# Design review: a three-helix minibinder on a WecB/TagA/CpsF family glycosyltransferase

The target is a WecB/TagA/CpsF family glycosyltransferase from Actinomycetes; the sequence used may be only one domain of it.

Target sequence: MQIPERVELGGLPFDRADLRSAAEYVVALAGSSQGGIVVPSNVATSRHMRNLGVPGLLERASFWPIDGVPLTWLLRVAGLGGFARVAGTDLMNEVVQRANERGVPVAIIGAAADLAVEHYRSLGMANVGGGDLPFAPEGSALLIDAASELLETDEVGICFVCLGFPKQEALALALRDRYPTWVFVGAGPGHR

The starting design was a 63-residue minibinder.

Starting design: MRRFSDDDSDPELIELEKILREHLPPGDVDEIREEVEEFRRQFSSSEARFLLALAREIVRDRR

Predicted starting complex, target first:
């Protein structure tokens, strides 16, 4: 398993990847039962991390791919090449396909997740499950328990959390405690 | 973000572009100019200030 090279920019971590290598790494983390938390980063999320942070996230996140083109400009000014944009929808498509090929279960949970699950199942991706989460406060037991009920049947998996930054990462941190071998990927709020 | 009106220009984006021109190959600068134009209506002033602050830190640290 190739571990992406990590650099620091403005006190924040970023991992060198393109779409293909990012998808391969996510599936490898799940296949090895190492698990992890994947935080795609753009200008807005990076500004939030620098100004406010998210408790525990810098210490516990496993993979920080770039989902914001302006960040790649600054990395190039720093002399750090090899970063490409890993757009959230493209990453989900690539991960679902690769996971299906390898028999790795995938869940999609959050907003409009029922539609996303139906979409992938209609394409023949039988390994995709999950569904909508209730409206509940960030970090609440209601949200965590609802997510756990949707995820109860899979042993090794990849879970896309579609609630928006940082609510999705707070949920991922809590779910990592319950499912230490699973990979949780922040995917932003879902839209049809 | 480039909203060129009289006194309402985005000085942070202008200064960011200047830094990029000073530190990147010319072909990269032309590509970046096109991307800045594409994103300009989505860029908030706080995001522009954040990017500029990072750019200035990078340049300062490279000497």
């Amino acid at each position: 398993m190739q571990i992406p090279e990590r650099v620091e920019l403005g006190g924040l971590p970023f991992d060198r990847a393109d779409l293909r290598s990012a998808a391969e790494y996510v599936v490898a983390l799940a296949g090895s039962s190492q698990g992890g938390i994947v935080v795609p980063s753009n200008v807005a999320t990076s500004r939030h991390m620098r100004n406010l942070g998210v408790p525990g996230l810098l210490e516990r996140a496993s993979f920080w791919p770039i989902d914001g083109v302006p960040l790649t400009w600054l990395l190039r000014v720093a002399g750090l090449g090899g970063f490409a944009r890993v757009a959230g929808t493209d990453l989900m498509n690539e991960v679902v396909q690769r996971a299906n090929e390898r028999g790795v279960p995938v869940a999609i949970i959050g907003a409009a997740a029922d539609l996303a699950v139906e979409h992938y199942r209609s394409l023949g991706m039988a390994n995709v499950g999950g569904g909508d989460l209730p409206f509940a406060p960030e970090g609440s037991a209601l949200l965590i328990d609802a997510a756990s009920e949707l995820l109860e049947t899979d042993e090794v998996g990849i879970c896309f959390v579609c609630l928006g930054f940082p609510k999705q990462e707070a949920l991922a941190l809590a779910l990592r405690d319950r499912y230490p071998t699973w990979v949780f990927v922040g995917a932003g709020p879902g839209h049809r | 973000m480039r909203r060129f009106s009289d006194d309402d220009s985005d000085p942070e984006l202008i200064e960011l572009e200047k830094i990029l021109r000073e530190h990147l190959p010319p072909g990269d600068v032309d590509e970046i100019r096109e991307e800045v134009e594409e994103f300009r209506r989505q860029f908030s002033s706080s995001e522009a200030r954040f990017l500029l602050a990072l750019a200035r830190e990078i340049v300062r640290d490279r000497r």

No measured affinities support anything below: the structures and the verdicts on binding were all computed.

The starting design sat across two target helices. One runs through target V43, A44, S46, R47 and R50; the other runs from V69 to A78 and presents W73, L74, R76 and V77. Together they offer a greasy surface edged with arginines. Binder helix 1 placed L20 on W73 and H23 on V77. Helix 2 laid I32, E35 and V36 against W73, while D28 formed a salt bridge with R76. Helix 3 did the most: F50 filled the space around V43, S46, R47 and R50, L51 and L54 covered L74, E57 paired with R50, I58 reached L9, L74, V77 and A78, and R62 hydrogen-bonded to the backbone of V77.

1. The first variant combined H23F, F43Y and S46N. H23, on helix 1, rested on target V77; F43, in the loop before helix 3, covered P70; S46, at the start of helix 3, lay against R47. For these three swaps, predicted binding held level with the starting design, which remained the incumbent. F23 still covered V77 and N46 still met R47, but Y43 made only slight contact with P70, and R62 lost its packing on V77 and A78. Phenylalanine probably brought little because histidine already offered V77 a flat ring.

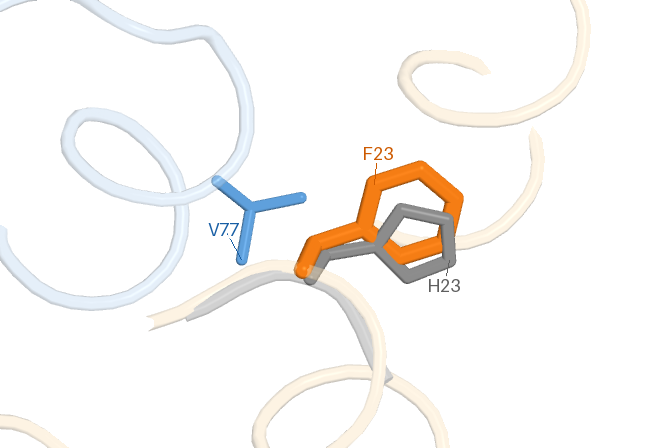
Binder swap H23→F beside target V77, with the old side chain in gray, the new one in orange and the target in blue. Each close-up shows one of several predicted models, with close polar atoms joined by dashes; a bond that most other predictions lack is treated as absent in the text.

2. The next variant carried S46K, A55F and R62Y. S46 lay against R47; A55, on helix 3, only grazed L74; R62, near the C-terminus, hydrogen-bonded to the backbone of V77 and covered V77 and A78. It was this variant's binding that was assessed next, and it was predicted to be far weaker than the incumbent's, so the swaps were dropped. F55 spread over W73, L74 and V77, and Y62 touched L9 and A78 without R62's hydrogen bond. F50 lost its hold on V43. K46 put a positive charge near R47, a likely source of repulsion, though the swaps were not separated.

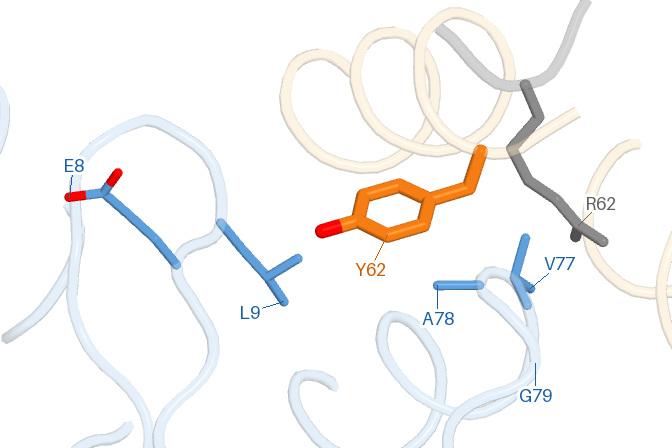
Binder swap R62→Y, with target E8, L9, V77, A78 and G79.

3. Here L20F was paired with F39W. L20, on helix 1, packed on W73; F39, near the end of helix 2, had no lasting contact with the target. Engineered into the incumbent, the pair tightened predicted binding, and both swaps were carried forward. F20 reached W73, L74 and V77, and W39 settled on P70 and W73. L24, D28 and E31 also gathered on W73, while E35 lost its hydrogen bond to that residue and V36 its packing. Larger aromatic side chains probably suited this greasy surface, but the pair was tested only together.

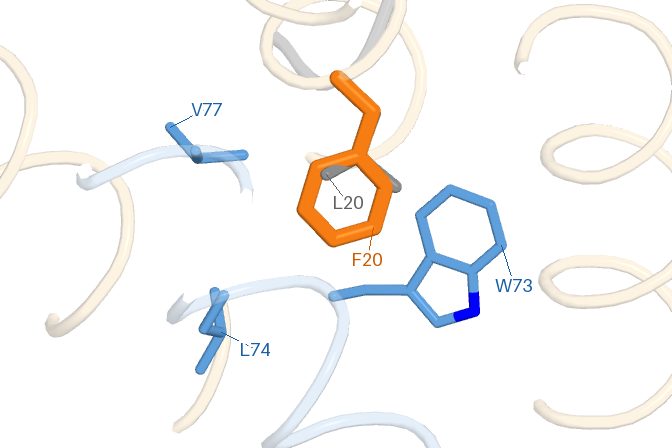
Binder swap L20→F against target W73, L74 and V77.

4. Next came E35L with F43Y. E35, midway along helix 2, lay against W73; F43 now covered both V43 and P70. Relative to the new incumbent, predicted binding improved, and both swaps were kept. L35 stayed on W73, Y43 stayed on V43 and P70, and W39 added contact with V69. Exchanging a charged side chain for a greasy one beside tryptophan is a plausible reason, although F43Y came along and neither swap was isolated.

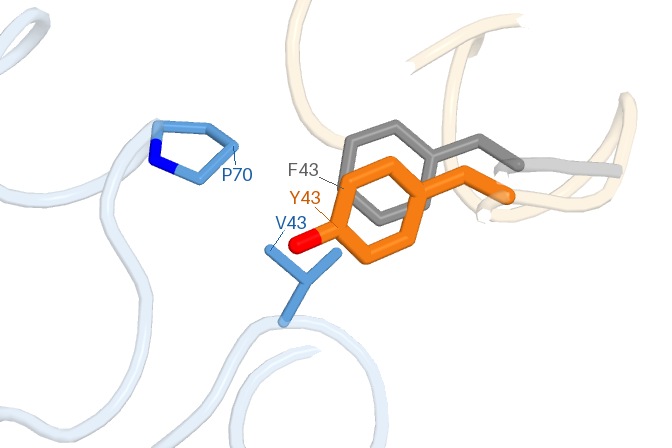
Binder swap F43→Y, with target V43 and P70.

5. This variant joined H23F to A53T. In the incumbent, H23 made only light contact with V77, and A53, on helix 3, had no steady contact. The variant's predicted binding was on par with the incumbent's, which stayed in place. F23 touched V77 as lightly as histidine had, and T53 just brushed R50. With so little changed at the interface, a level result is unsurprising.

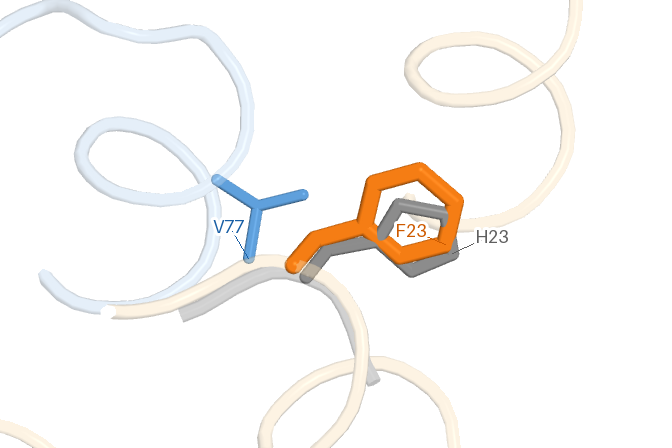
Binder swap H23→F beside target V77.

6. Three swaps followed: E12D, V29A and S46N. E12, early in helix 1, had no steady target contact; V29, at the start of helix 2, grazed W73; S46 now made only light contact with R47. Engineered into the incumbent, they strengthened predicted binding, and all three were carried forward. D12 remained clear of the target and A29 gave up the slight touch on W73, while N46 lay more firmly against R47. Asparagine's larger polar side chain may suit the arginine better than serine's, but the gain cannot be assigned to it alone.

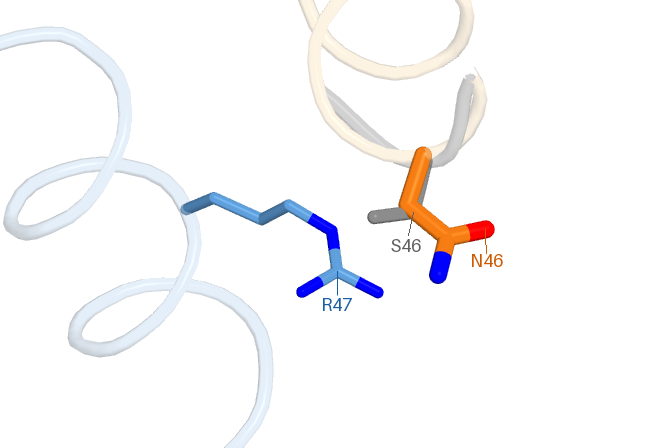
Binder swap S46→N beside target R47.

7. The next variant held E47N, L51P and R62K. E47, on helix 3, packed on V43; L51, one turn further along, covered V43 and P70; R62 hydrogen-bonded to the backbone of V77 and lay on A78. Relative to the incumbent, predicted binding deteriorated sharply, and the swaps were rejected. N47 only grazed R47, P51 lost P70, and K62 kept the hydrogen bond but not the contact with A78. H23, W39 and N46 each lost a contact too. Proline commonly disrupts a helix, which makes L51P the likeliest cause, though not a proven one.

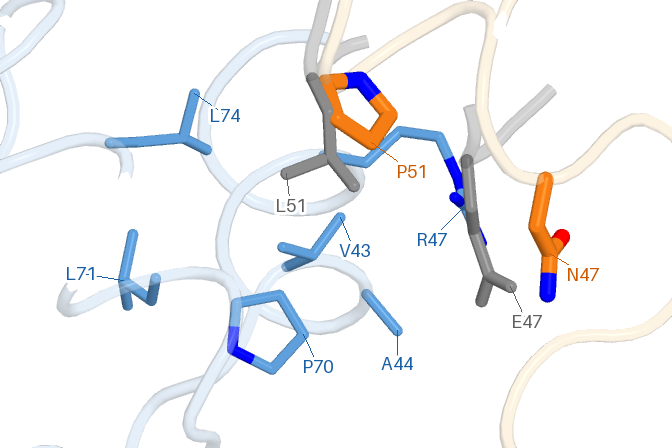
Binder swaps L51→P and E47→N, with target V43, A44, R47, P70, L71 and L74.

8. L16M was then combined with H23F. L16, on helix 1, made marginal contact with L74, and H23 packed on V77. This time the variant's binding was predicted to be weaker than the incumbent's, which was retained. M16 touched L74 as faintly as leucine had, and F23 still covered V77. The contacts do not explain the loss. H23F had twice ranked level in other company, so L16M draws more suspicion.

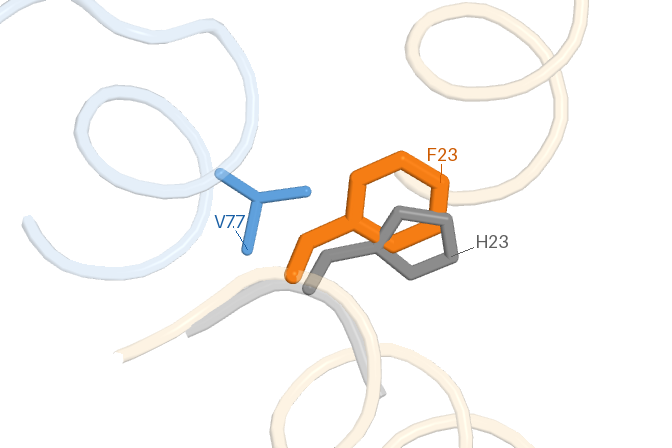
Binder swap H23→F beside target V77.

9. D28L and R40G were tried together. D28, at the start of helix 2, packed on W73 and formed a salt bridge with R76; R40, at that helix's far end, had no steady contact. Engineered into the incumbent, the two preserved predicted binding without improving it, and the incumbent stood. L28 kept its place on W73 but lost the salt bridge, and G40 touched nothing. Leucine's greasy fit to tryptophan may have offset the lost charge pair.

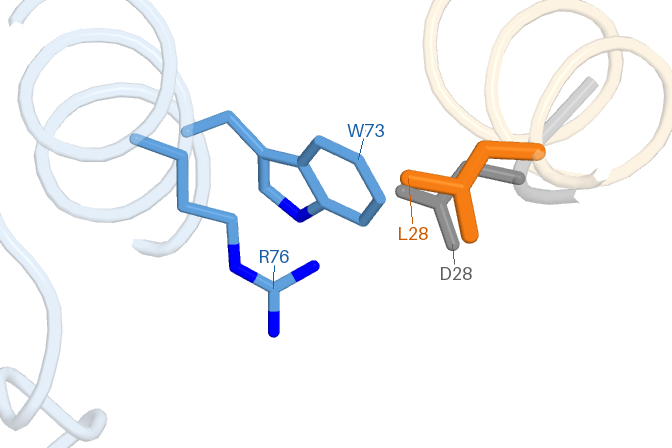
Binder swap D28→L, with target W73 and R76.

10. R21N and D30P made up the next variant. R21, on helix 1, and D30, on helix 2, both lacked steady target contacts. Relative to the incumbent, predicted binding persisted unchanged, and neither swap was adopted. N21 and P30 made no steady contacts either, which fits positions outside the interface.

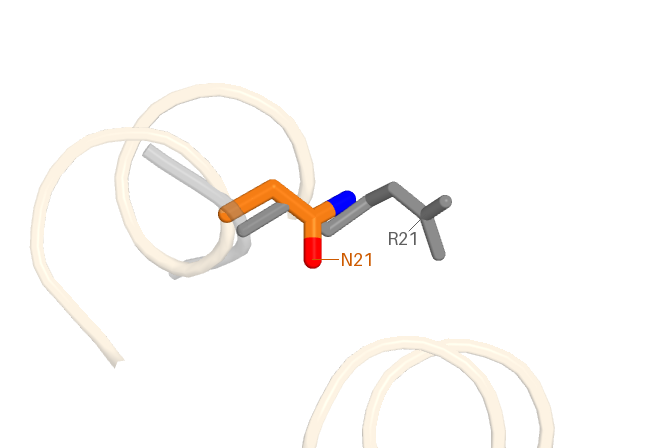
Binder swap R21→N, with no target residue close enough to be drawn.

11. This variant brought F50E and A55E. F50, at the heart of helix 3, packed on V43, S46, R47 and R50; A55 merely grazed L74. Its binding was predicted to be far weaker than the incumbent's, and both swaps were dropped. E50 formed a salt bridge with R47 but gave up V43, S46 and R50, while E55 pressed on L74. The whole pose shifted, with contacts from F20, D28 and W39 lost and others formed. One charge pair probably could not replace a broad aromatic contact, and a charged side chain is also a poor match for L74.

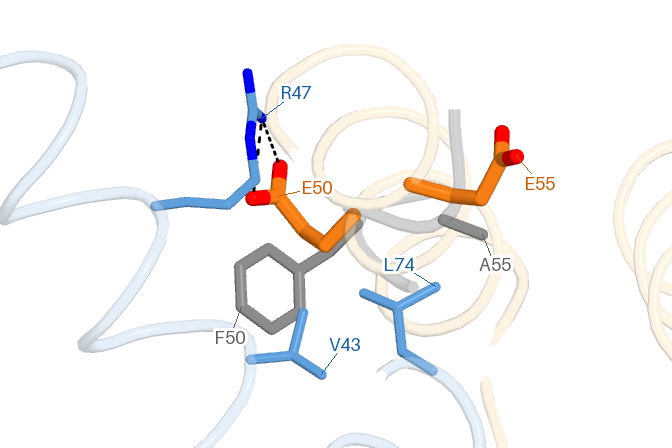
Binder swaps F50→E and A55→E near target V43, R47 and L74, with the old binder laid onto the new pose.

12. L35I was tested with A55M. L35, on helix 2, packed on W73, and A55 again had only faint contact with L74. Engineered into the incumbent, the pair greatly loosened predicted binding, and the incumbent was kept. I35 touched P70 as well as W73, and M55 packed on L74 and V77, yet F20 lost L74, L24 lost V77 and D28 lost W73. The bulkier M55 may have displaced helix 1, but L35I could have contributed.

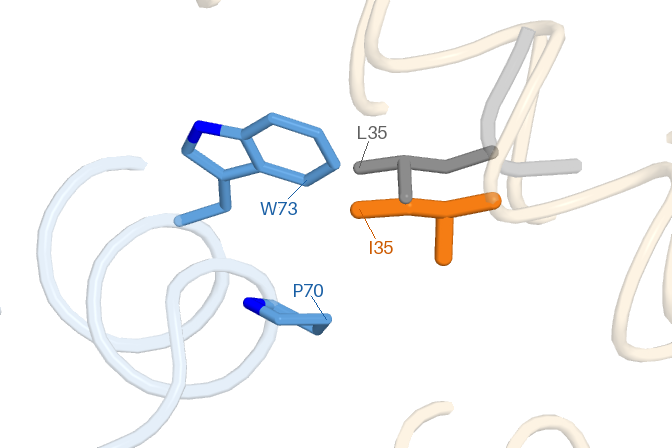
Binder swap L35→I near target P70 and W73, with the old binder laid onto the new pose.

13. S5T and E22R came next. S5, near the N-terminus, and E22, on helix 1, were both without steady target contacts. Relative to the incumbent, predicted binding held steady, and the incumbent remained. T5 and R22 found no steady contacts, so even reversing the charge at position 22 appeared to matter little.

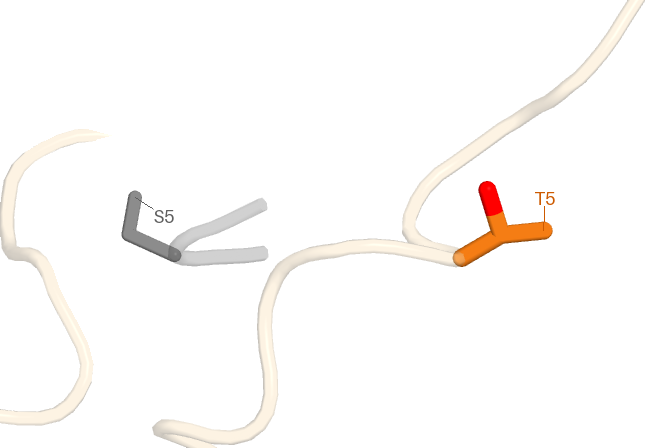
Binder swap S5→T, with the old binder laid onto the new pose and no target residue close enough to be drawn.

14. Three helix 3 swaps were grouped here: L51I, L54M and A55M. L51 covered V43 and P70, L54 packed on L74, and A55 grazed L74. The variant's predicted binding was far weaker than the incumbent's, and none of the swaps was kept. I51 lost P70, M54 added L9, and M55 packed on L74, while F20, D28 and W39 each lost a contact. Added bulk at position 55 may again have been the trouble, but this group alone could not show it.

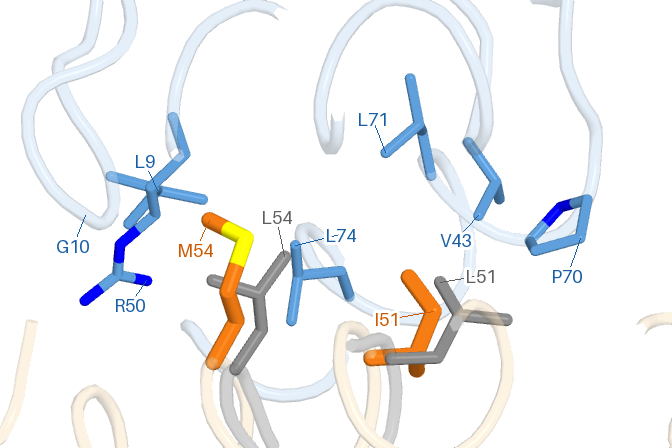
Binder swaps L54→M and L51→I, with target L9, G10, V43, R50, P70, L71 and L74.

15. L54M returned, now with E31K. E31, on helix 2, lay against W73, and L54 packed on L74. Engineered into the incumbent, these swaps preserved predicted binding, and the incumbent held its place. K31 still lay on W73, and M54 reached L9, G10 and R50 as well as L74. Methionine is greasy like leucine, so it probably fitted the same surface. The result makes L54M a less likely culprit in the previous variant.

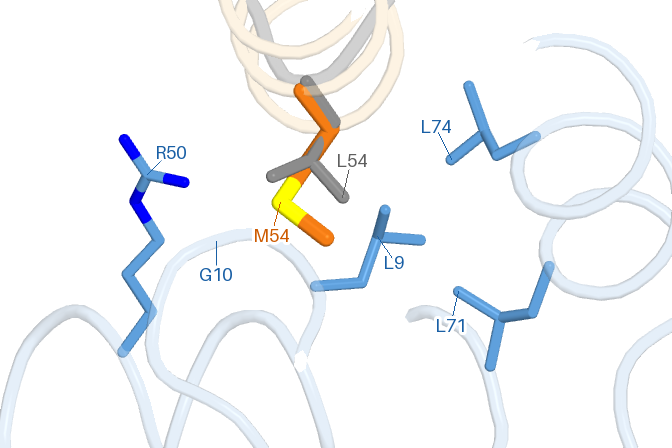
Binder swap L54→M, with target L9, G10, R50, L71 and L74.

16. P25T was joined by R62G. P25, in the loop between helices 1 and 2, brushed R76; R62 hydrogen-bonded to the backbone of V77 and packed on A78. Relative to the incumbent, predicted binding deteriorated, and the incumbent stayed. Neither T25 nor G62 kept a steady contact. Glycine has no side chain to replace arginine's hydrogen bond, which is the likelier cause.

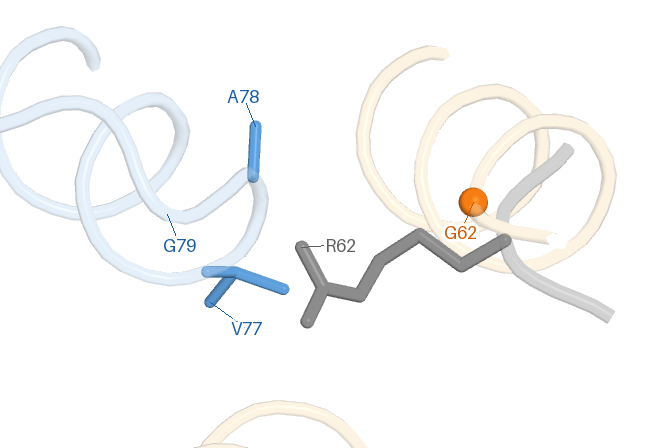
Binder swap R62→G, with target V77, A78 and G79.

17. The next variant united I32V, E47I and E57F. I32, on helix 2, packed on W73; E47 packed on V43; E57, late in helix 3, formed a salt bridge with R50. Its binding was predicted to be far weaker than the incumbent's, and the swaps were refused. V32 stayed on W73 and I47 gained A44 and R47, but F57 only grazed G10, while W39 and Y43 each lost a contact. Losing the negative charge opposite R50 is the likeliest reason, though the swaps were not separated.

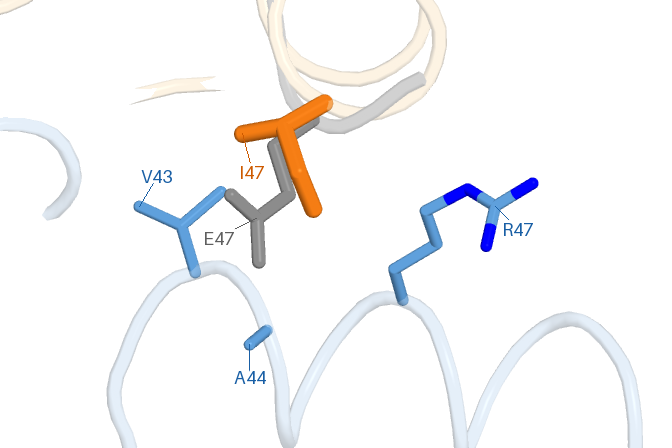
Binder swap E47→I, with target V43, A44 and R47.

18. The last variant paired H23F with N46G. H23 packed on V77, and N46 lay against R47. Engineered into the incumbent, the pair left predicted binding unchanged, and neither swap was adopted. F23 covered V77 as before, and G46 formed a hydrogen bond to R47 through its own backbone. That bond may have made up for the missing side chain.

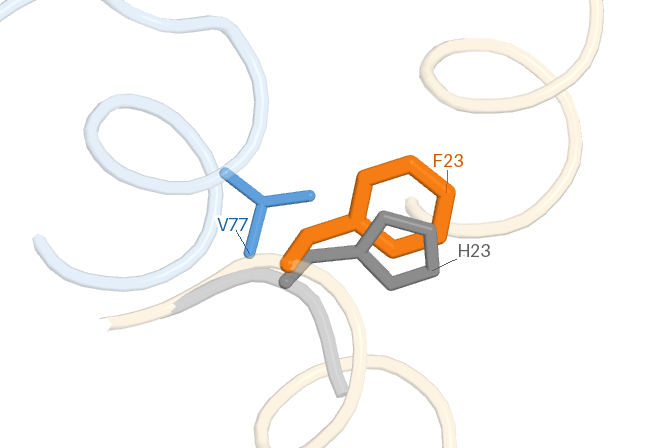
Binder swap H23→F beside target V77.

The incumbent after the sixth variant was therefore the best overall. It carried L20F, F39W, E35L, F43Y, E12D, V29A and S46N, and its predicted binding ranked far ahead of the starting design's.

Final design: MRRFSDDDSDPDLIELEKIFREHLPPGDADEIRELVEEWRRQYSSNEARFLLALAREIVRDRR

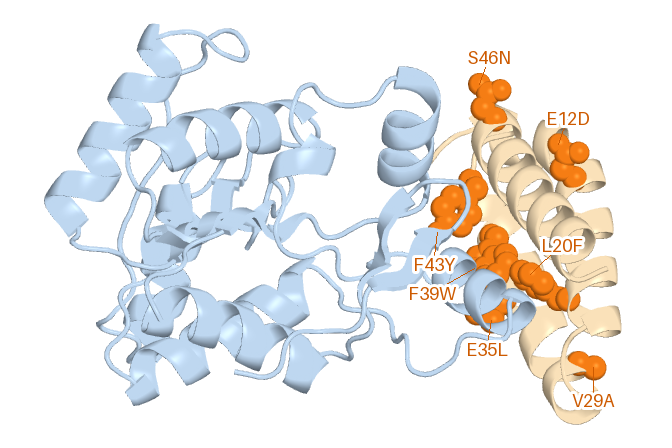
The whole final complex, with the target in pale blue, the binder in pale orange and the side chains that differ from the starting design as orange spheres.

**What this target wants from a binder**

The predictions favor a broad greasy face over target W73, L74 and V77, with charge reserved for the arginines at its edges. On helices 1 and 2, aromatic residues at 20 and 39 and leucine at 35 accompanied the gains, though each arrived with a partner. On helix 3, F50 is best kept aromatic against V43 and the arginines, and L51 is best left as leucine; proline and isoleucine there both appeared in much weaker variants. Position 54 accepted methionine in one pairing.

Polar contacts matter selectively. E57 opposite R50 and R62 at the backbone of V77 are worth keeping, since every variant that changed either was predicted to be weaker. D28's salt bridge with R76 looked dispensable when leucine took its place. Position 46 tolerated asparagine or glycine, while lysine near R47 is a risk.

The clearest warning concerns A55. Phenylalanine, glutamate and methionine there all accompanied large predicted losses, always alongside other swaps, so a small residue is the safer choice. H23F never accompanied a gain, and swaps at 5, 21, 22 and 30, away from the target, changed little.